The target is a DUF6894 domain-containing protein from Hyphomicrobiales.

Target sequence: MRYFFHIRDGEDLILDQEGSDCASLAAAIEEAKADARELMAERLRSGRELDGQSFEIVDDAGLLAAVVRFKDALPL

Starting binder sequence: SPINLSKRERRVAVKAVIPIRRMFRDFKKRPSSSKIRHLRFSLLVDVKEVAQEEGVPEEELEELEESIEELPDKELVELIEELAEEAEAEEQ

The predicted pose of the binder on its target:
């Protein structure tokens, strides 16, 4: 099933134009967590932080299927 | 260039790409969908920060952000490659 991983940053929503084929919504959530961790790690390497972002995972029908906050992808 | 940028907008964009160059290496293969998502988001964050530091009017910043958000994935990669080359040339 195809899911779209839009990034919410306050009032701004950055659209995932292509989307990704995932085996399930659970797999899509795990992909979003991995992506969030990579994004946060890259920002830390440049001496900056991310705060307040989330993935809004939308299905093929355009319906919101899950929200994954970037900070919730971290172990603590 | 995939989009028309004013001289000031291009200067902002060149500075904005510097922190994300390590996320994008100039290999001869197309980045994955996930990588393109990362590049677009990171570029937008950096553009906002640079524009604020340089006092770019909010209206001009919004236009630049919309241009980056609306770029097709292929053109975004081309833009980042161009900006990264320009940034590298200025460092020499």
């Amino acid at each position: 099933m195809r899911y779209f991983f839009h990034i919410r940053d306050g009032e701004d929503l950055i659209l995932d134009q292509e989307g990704s084929d995932c085996a399930s919504l659970a797999a899509a959530i795990e992909e979003a967590k991995a992506d969030a961790r990579e994004l946060m790690a890259e920002r830390l390497r440049s001496g900056r932080e991310l705060d307040g972002q989330s993935f809004e995972i939308v299905d093929d029908a355009g319906l919101l299927a899950a929200v994954v906050r970037f900070k919730d992808a971290l172990p603590l | 260039s995939p989009i028309n940028l004013s001289k000031r907008e291009r200067r902002v964009a060149v500075k904005a790409v510097i922190p994300i160059r390590r996320m994008f290496r100039d290999f001869k293969k197309r980045p994955s969908s996930s990588k393109i998502r990362h590049l677009r988001f990171s570029l937008l964050v950096d553009v906002k920060e640079v524009a604020q530091e340089e006092g770019v009017p909010e209206e001009e910043l919004e236009e630049l952000e919309e241009s980056i958000e609306e770029l097709p994935d292929k053109e975004l990669v081309e833009l980042i490659e161009e900006l990264a080359e320009e940034a590298e040339a200025e460092e020499q």

However plausible they look, all structures and binding effects here are computed predictions, not measurements.

## Glutamate 69 to threonine

Q: The binder's Glu69, in helix 3, only grazes target Ile14 and Gln17. How does changing glutamate 69 to threonine stack up against the reference, meaning the best design so far, initially the starting sequence?

A: Roughly level in predicted binding, so the reference stays. Thr69 just brushes target Leu13, apparently trading one marginal contact for another.

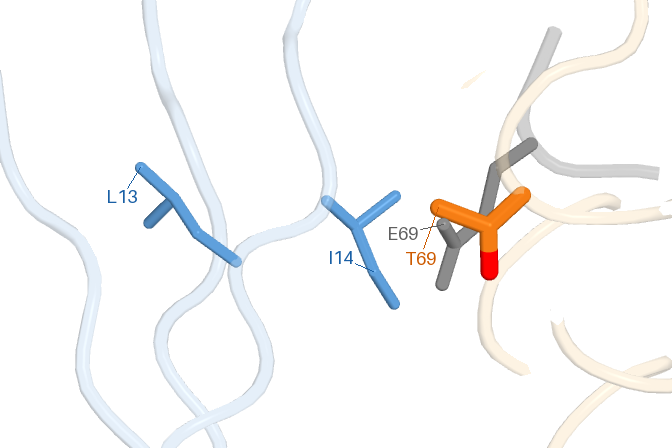
Glutamate 69 to threonine, with the old side chain gray, the new one orange, and target Leu13 and Ile14 blue. In every panel, a dashed line is a polar contact in that particular model; the text follows the consensus of the predictions, so the two can differ.

## Valine 45 to tyrosine

Q: Val45, in binder helix 2, lightly touches target Arg43. Does changing valine 45 to tyrosine make the binder less sticky?

A: No, it is predicted to be about equally sticky, and valine stays. The larger ring lies against target Arg43 and Leu50, but binder Phe41 loses touch with target Phe70, which may offset the added packing.

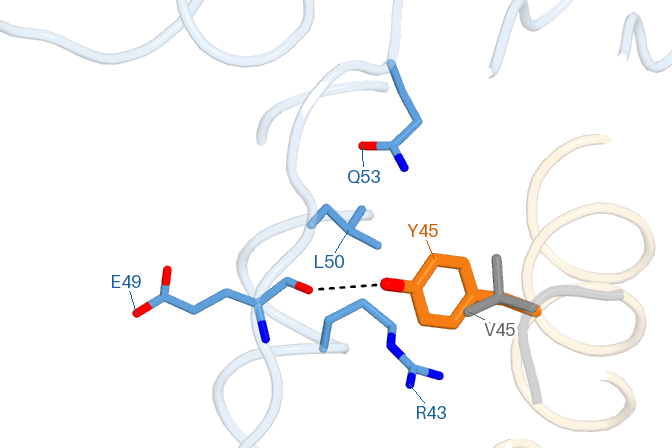
Valine 45 to tyrosine, beside target Arg43, Glu49, Leu50 and Gln53.

## Aspartate 46 to glutamate

Q: Binder Asp46, in helix 2, forms a salt bridge with target Arg43. What is the net effect of changing aspartate 46 to glutamate?

A: Essentially none on computed binding, and the change is not kept. Glu46 makes the same bridge, suggesting that an acid of either length can serve here.

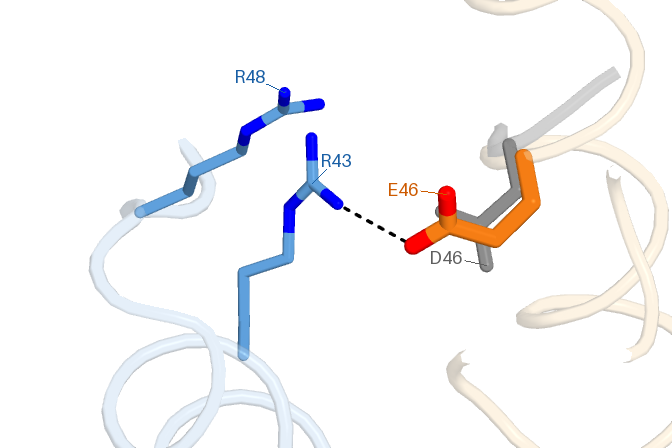
Aspartate 46 to glutamate, near target Arg43 and Arg48.

## Leucine 71 to isoleucine

Q: Leu71, in a binder loop, hydrogen-bonds through its backbone to target Gln17. Should leucine 71 to isoleucine be avoided?

A: Not necessarily; it is predicted to be neutral, and the reference stands. Ile71 retains the hydrogen bond, which probably depends little on the side chain's shape.

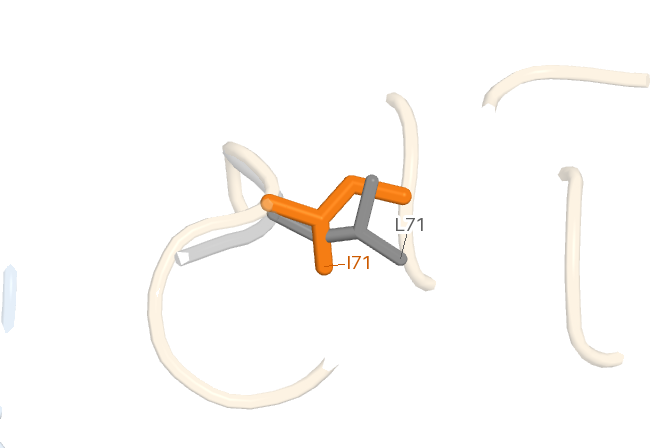
Leucine 71 to isoleucine, with no target residue near enough to draw.

## Serine 33 to lysine

Q: Binder Ser33, in helix 2, hydrogen-bonds to the backbone of target Gly19. Would serine 33 to lysine disrupt binding?

A: No, modelled binding looks undisturbed, though serine stays. Lys33 keeps that bond and forms a salt bridge with target Glu18. However, it sits near the positive target Arg2, and binder Arg30 loses its own bridge to Glu18, so gains and losses may cancel.

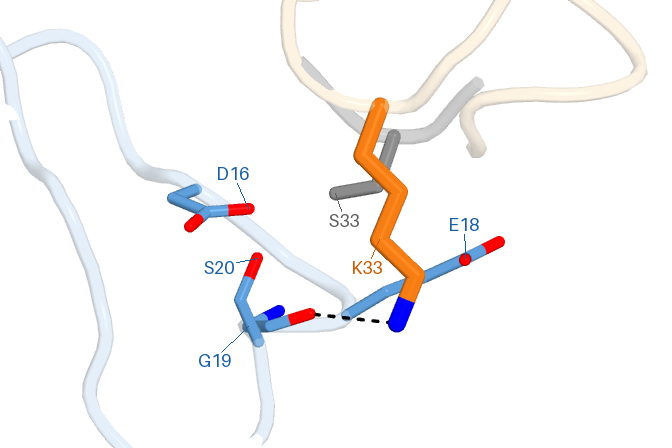
Serine 33 to lysine, alongside target Asp16, Glu18, Gly19 and Ser20.

## Lysine 48 to threonine

Q: Binder Lys48, in helix 2, makes a salt bridge with target Asp12. Does lysine 48 to threonine improve recognition of the target?

A: No; predicted recognition is about the same, and the reference holds. Thr48 has no lasting contact with the target, which suggests the bridge contributes little.

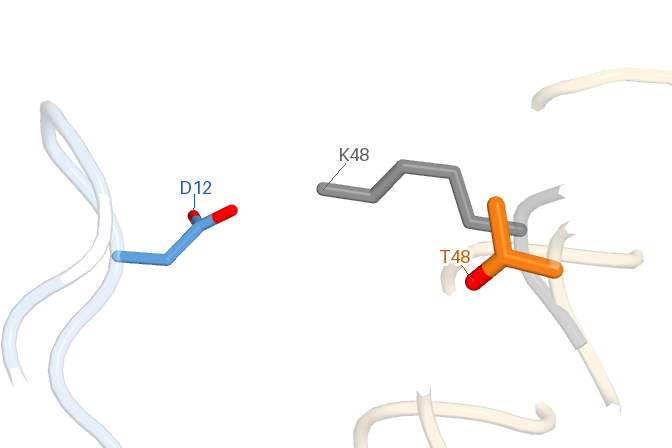
Lysine 48 to threonine, shown with target Asp12.

## Lysine 48 to glutamate

Q: Changing lysine 48 to glutamate reverses the binder charge that pairs with target Asp12. How does this design compare with the reference?

A: Roughly level in the prediction, so lysine remains. Glu48 also finds no stable partner. Salt bridges open to water are often worth little, which could explain why both replacements are tolerated.

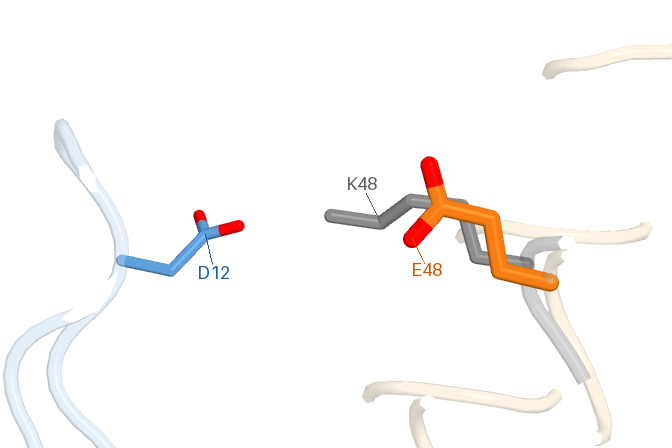
Lysine 48 to glutamate, shown with target Asp12.

## Leucine 71 to glutamate

Q: Leucine 71 to glutamate puts a charge at the binder loop position whose backbone bonds to target Gln17. Does the binder become less sticky?

A: No, it is expected to stick about as well, and leucine is retained. The backbone bond survives, as it does with isoleucine, so the main chain seems to supply what matters here.

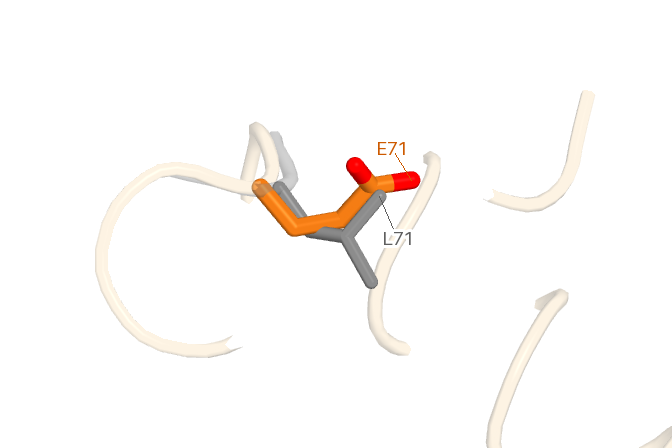
Leucine 71 to glutamate, with no target residue close enough to show.

## Phenylalanine 41 to arginine

Q: Binder Phe41, in helix 2, nestles among target Ile7, Ile14, Leu39, Leu50, Gln53 and Phe70. What is the net effect of changing phenylalanine 41 to arginine?

A: A large net loss in predicted binding, so phenylalanine stays. This design cannot be placed reliably on the target, leaving its contacts unknown. The likely cause is that a mostly hydrophobic pocket loses a well-fitting ring and is offered a charge that is costly to bury.

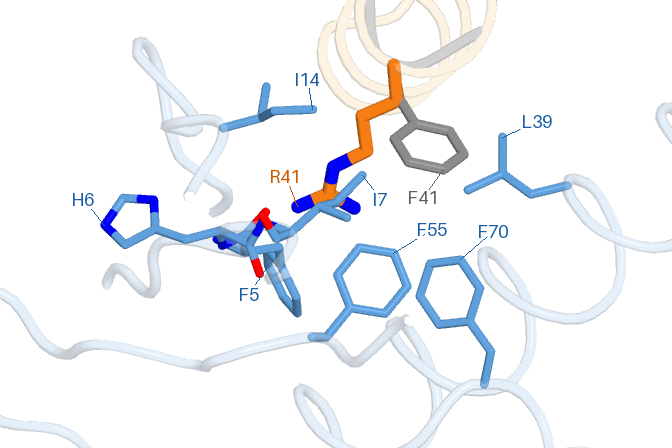
Phenylalanine 41 to arginine, laid onto the reference's pose, among target residues including Ile7, Ile14, Leu39 and Phe70.

## Serine 42 to tyrosine

Q: Binder Ser42, in helix 2, makes only glancing contact with target Leu39. Should serine 42 to tyrosine be avoided?

A: Not necessarily; the computed effect is neutral, and the reference is unchanged. Tyr42 rests against target Leu39, Glu42 and Arg43 and hydrogen-bonds to the backbones of Leu39 and Arg43. Binder Arg22, Arg30 and Phe41 give up some contact, perhaps balancing the gain.

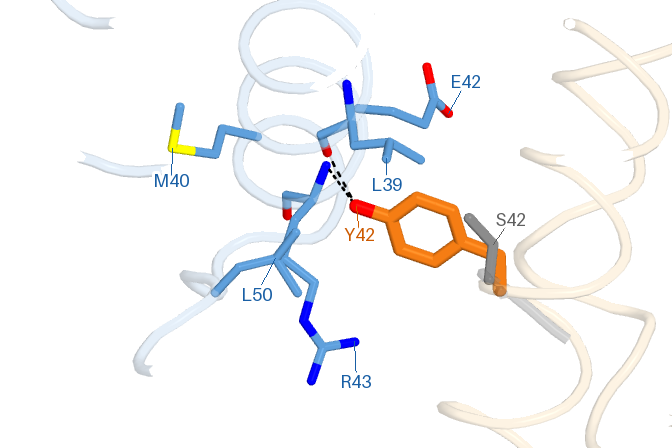
Serine 42 to tyrosine, beside target Leu39, Met40, Glu42, Arg43 and Leu50.

## Methionine 23 to tyrosine

Q: Met23, in binder helix 1, leans on target Glu42. Would methionine 23 to tyrosine disrupt binding?

A: No, predicted binding looks undisturbed, and methionine stays. Tyr23 leans on the same glutamate, so either bulky side chain appears adequate.

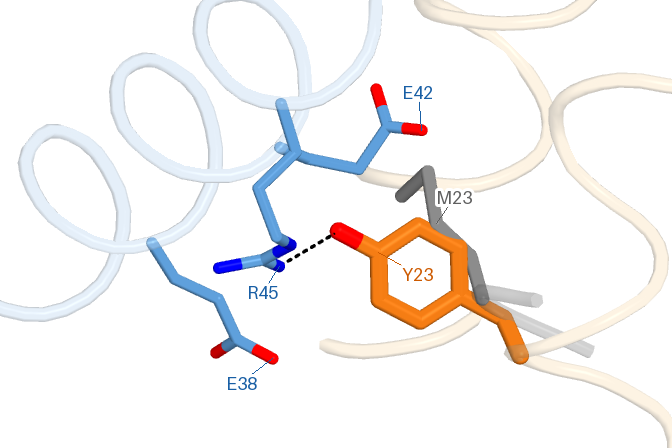
Methionine 23 to tyrosine, near target Glu38, Glu42 and Arg45.

## Arginine 22 to isoleucine

Q: Binder Arg22, in helix 1, lies against target Glu42 and forms a salt bridge with it. Does arginine 22 to isoleucine improve recognition?

A: No; modelled recognition is essentially unaffected, and the change is set aside. Ile22 makes no persistent target contact, so this bridge also seems dispensable.

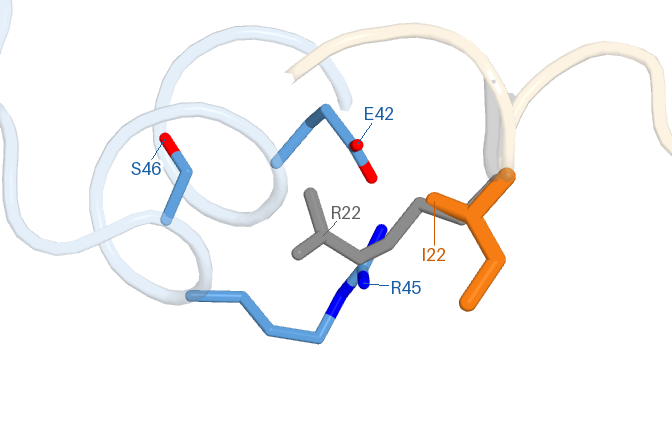
Arginine 22 to isoleucine, with target Glu42, Arg45 and Ser46.

## Aspartate 73 to asparagine

Q: Binder Asp73, in helix 4, bonds through its backbone to target Gln17 and lies near target Glu18, another acid. How does aspartate 73 to asparagine stack up against the reference?

A: Ahead of it in predicted binding, and this design becomes the reference. Asn73 keeps the backbone bond, packs against Gln17 and hydrogen-bonds to Glu18, although binder Ser34 loses its bond to target Asp35. The neutral amide probably helps by replacing charge repulsion with a hydrogen bond.

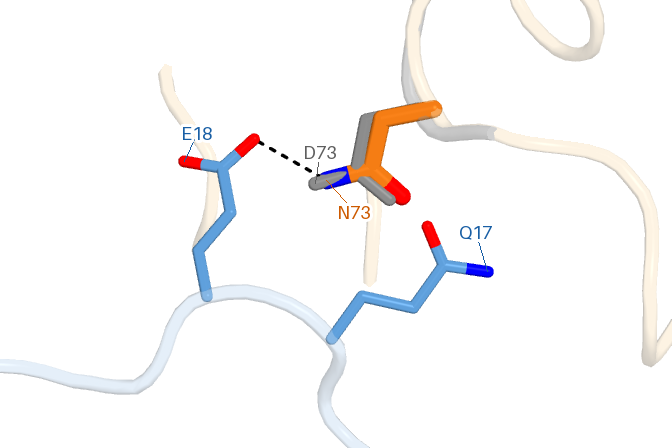
Aspartate 73 to asparagine, next to target Gln17 and Glu18.

## Serine 33 to arginine

Q: In the reference carrying Asn73, binder Ser33 rests against target Glu18. With serine 33 to arginine, does the binder become less sticky?

A: Yes, it is predicted to be less sticky, so serine stays. Arg33 forms a salt bridge with Glu18 and bonds to the backbone of target Gly19, but approaches target Arg2. Lysine meets that same positive charge without a net penalty in the earlier design, so repulsion alone is an incomplete explanation. Shifts elsewhere may contribute, including loss of the backbone bond from binder Asn73 to target Gln17.

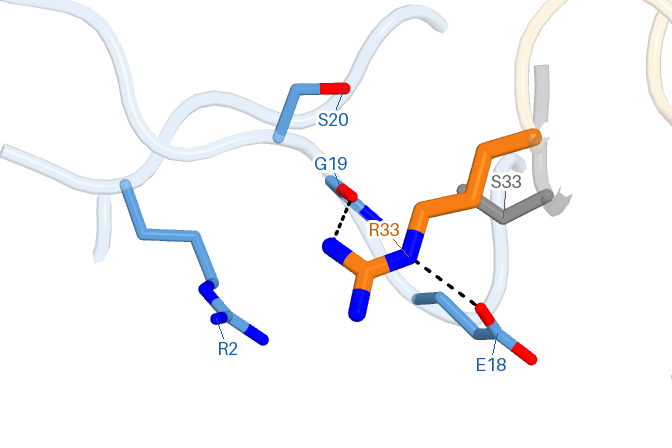
Serine 33 to arginine, near target Arg2, Glu18, Gly19 and Ser20.

## Glutamate 69 to lysine

Q: In the current reference, binder Glu69 sits close to the similarly charged target Asp12. What is the net effect of changing glutamate 69 to lysine?

A: A net gain in computed binding, and Lys69 joins Asn73 in the reference. The lysine forms a salt bridge with Asp12 and lies against target Ile14. Turning repulsion into attraction is the likely benefit. Merely removing the charge with threonine is neutral, though that comparison uses the starting design.

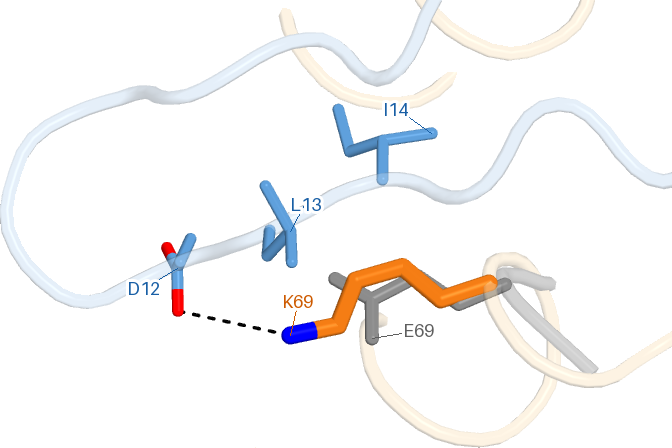
Glutamate 69 to lysine, beside target Asp12, Leu13 and Ile14.

## Asparagine 73 to aspartate

Q: Binder Asn73 contacts target Gln17 and hydrogen-bonds to target Glu18. With Lys69 now in the binder, should asparagine 73 to aspartate be avoided?

A: Yes, predicted binding drops, and asparagine is kept. Asp73 preserves both the packing and the backbone bond with Gln17, but again sets a negative charge beside Glu18. This supports the idea that the interaction with Glu18 is what distinguishes amide from acid.

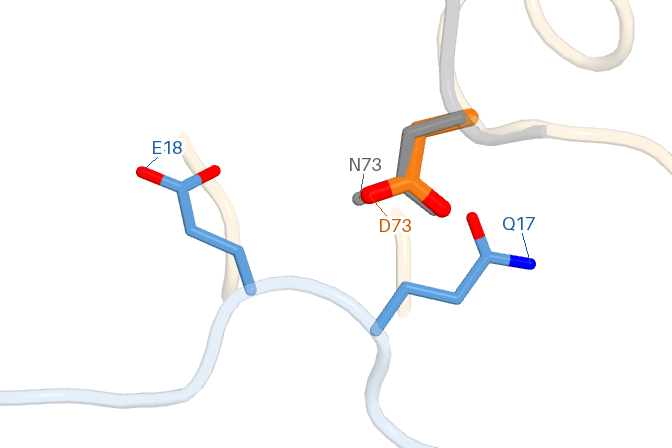
Asparagine 73 to aspartate, next to target Gln17 and Glu18.

## Arginine 37 to valine

Q: Binder Arg37, in helix 2, lies against target Phe5 and Asp16 and forms salt bridges with target Asp16, Glu31 and Asp35. Would arginine 37 to valine disrupt binding?

A: No, it greatly enhances modelled binding, and this design becomes the reference. Val37 packs against target Ile7, Ile14 and Asp16, while binder His38 gains a hydrogen bond to target Asp35. Those isoleucines belong to the hydrophobic patch around binder Phe41. A compact nonpolar residue probably suits this spot better than arginine, whose bridges may not repay the cost of stripping water from its charge.

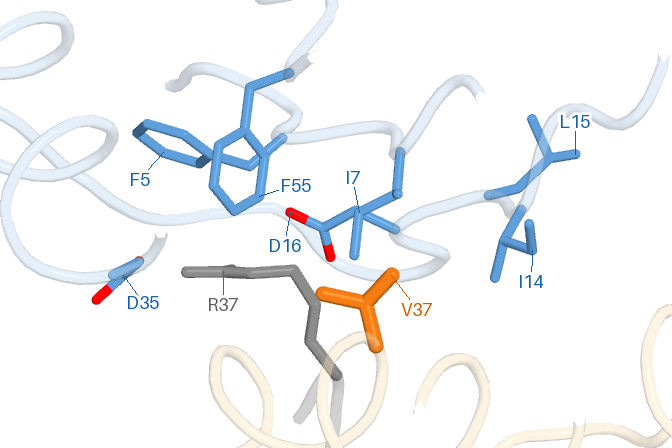
Arginine 37 to valine, among target residues including Phe5, Ile7, Ile14, Asp16 and Asp35.

## Lysine 35 to tyrosine

Q: In the reference carrying Val37, binder Lys35 in helix 2 forms salt bridges with target Asp35 and Glu38. Does lysine 35 to tyrosine improve recognition?

A: No, predicted recognition worsens, so lysine stays. Tyr35 holds no steady contact with the target, and the uncharged ring presumably cannot replace the attraction to this acidic stretch of helix.

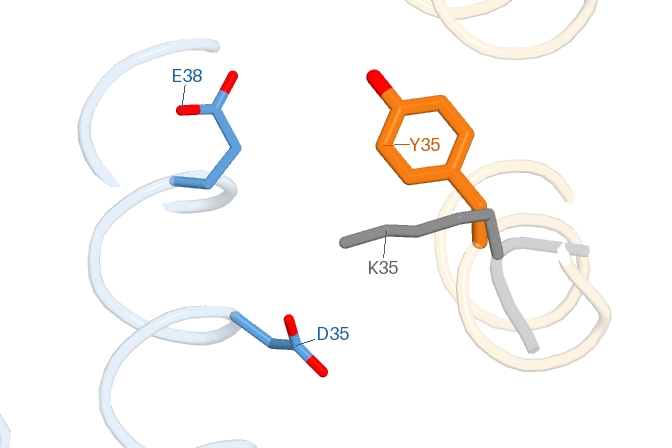
Lysine 35 to tyrosine, shown with target Asp35 and Glu38.

## The best design

The best design combines aspartate 73 to asparagine, glutamate 69 to lysine and arginine 37 to valine. It is predicted to bind far better than the starting sequence, and its interface is modelled with confidence.

Final binder sequence: SPINLSKRERRVAVKAVIPIRRMFRDFKKRPSSSKIVHLRFSLLVDVKEVAQEEGVPEEELEELEESIKELPNKELVELIEELAEEAEAEEQ

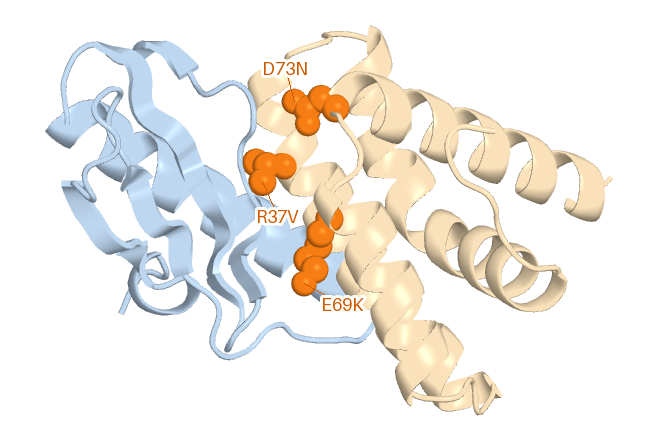
The whole final complex, with the target pale blue, the binder pale orange, and side chains that differ from the start as orange spheres.

## What this target wants from a binder

The predictions favor a nonpolar center on binder helix 2. Phe41 fills the pocket formed by target Ile7, Leu39, Leu50, Gln53 and Phe70, and the smaller Val37 covers target Ile7 and Ile14 beside it. Arginine is strongly disfavored at either position, even at 37, where it makes salt bridges.

Around that center, they favor side chains that complement the target's acids: lysine at binder position 35 for target Asp35 and Glu38, lysine at 69 for target Asp12, and a neutral hydrogen-bond donor, asparagine, at 73 for target Glu18. Acids at binder positions 69 and 73, tyrosine at 35 and arginine at 33 are all expected to weaken binding.

In the final model, binder His38 also rests on target Asp35 and Leu39, and binder Asp46, Glu49 and Glu53 pair with the basic patch of target Arg43 and Arg48, although no design tests replacing them with unlike side chains. Binder positions 22, 23, 42, 45, 46, 48 and 71 tolerate the changes tried, and extra aromatic packing at 42 or 45 brings no predicted gain. Overall, the predictions favor keeping charge out of the hydrophobic patch and matching the charges around its rim.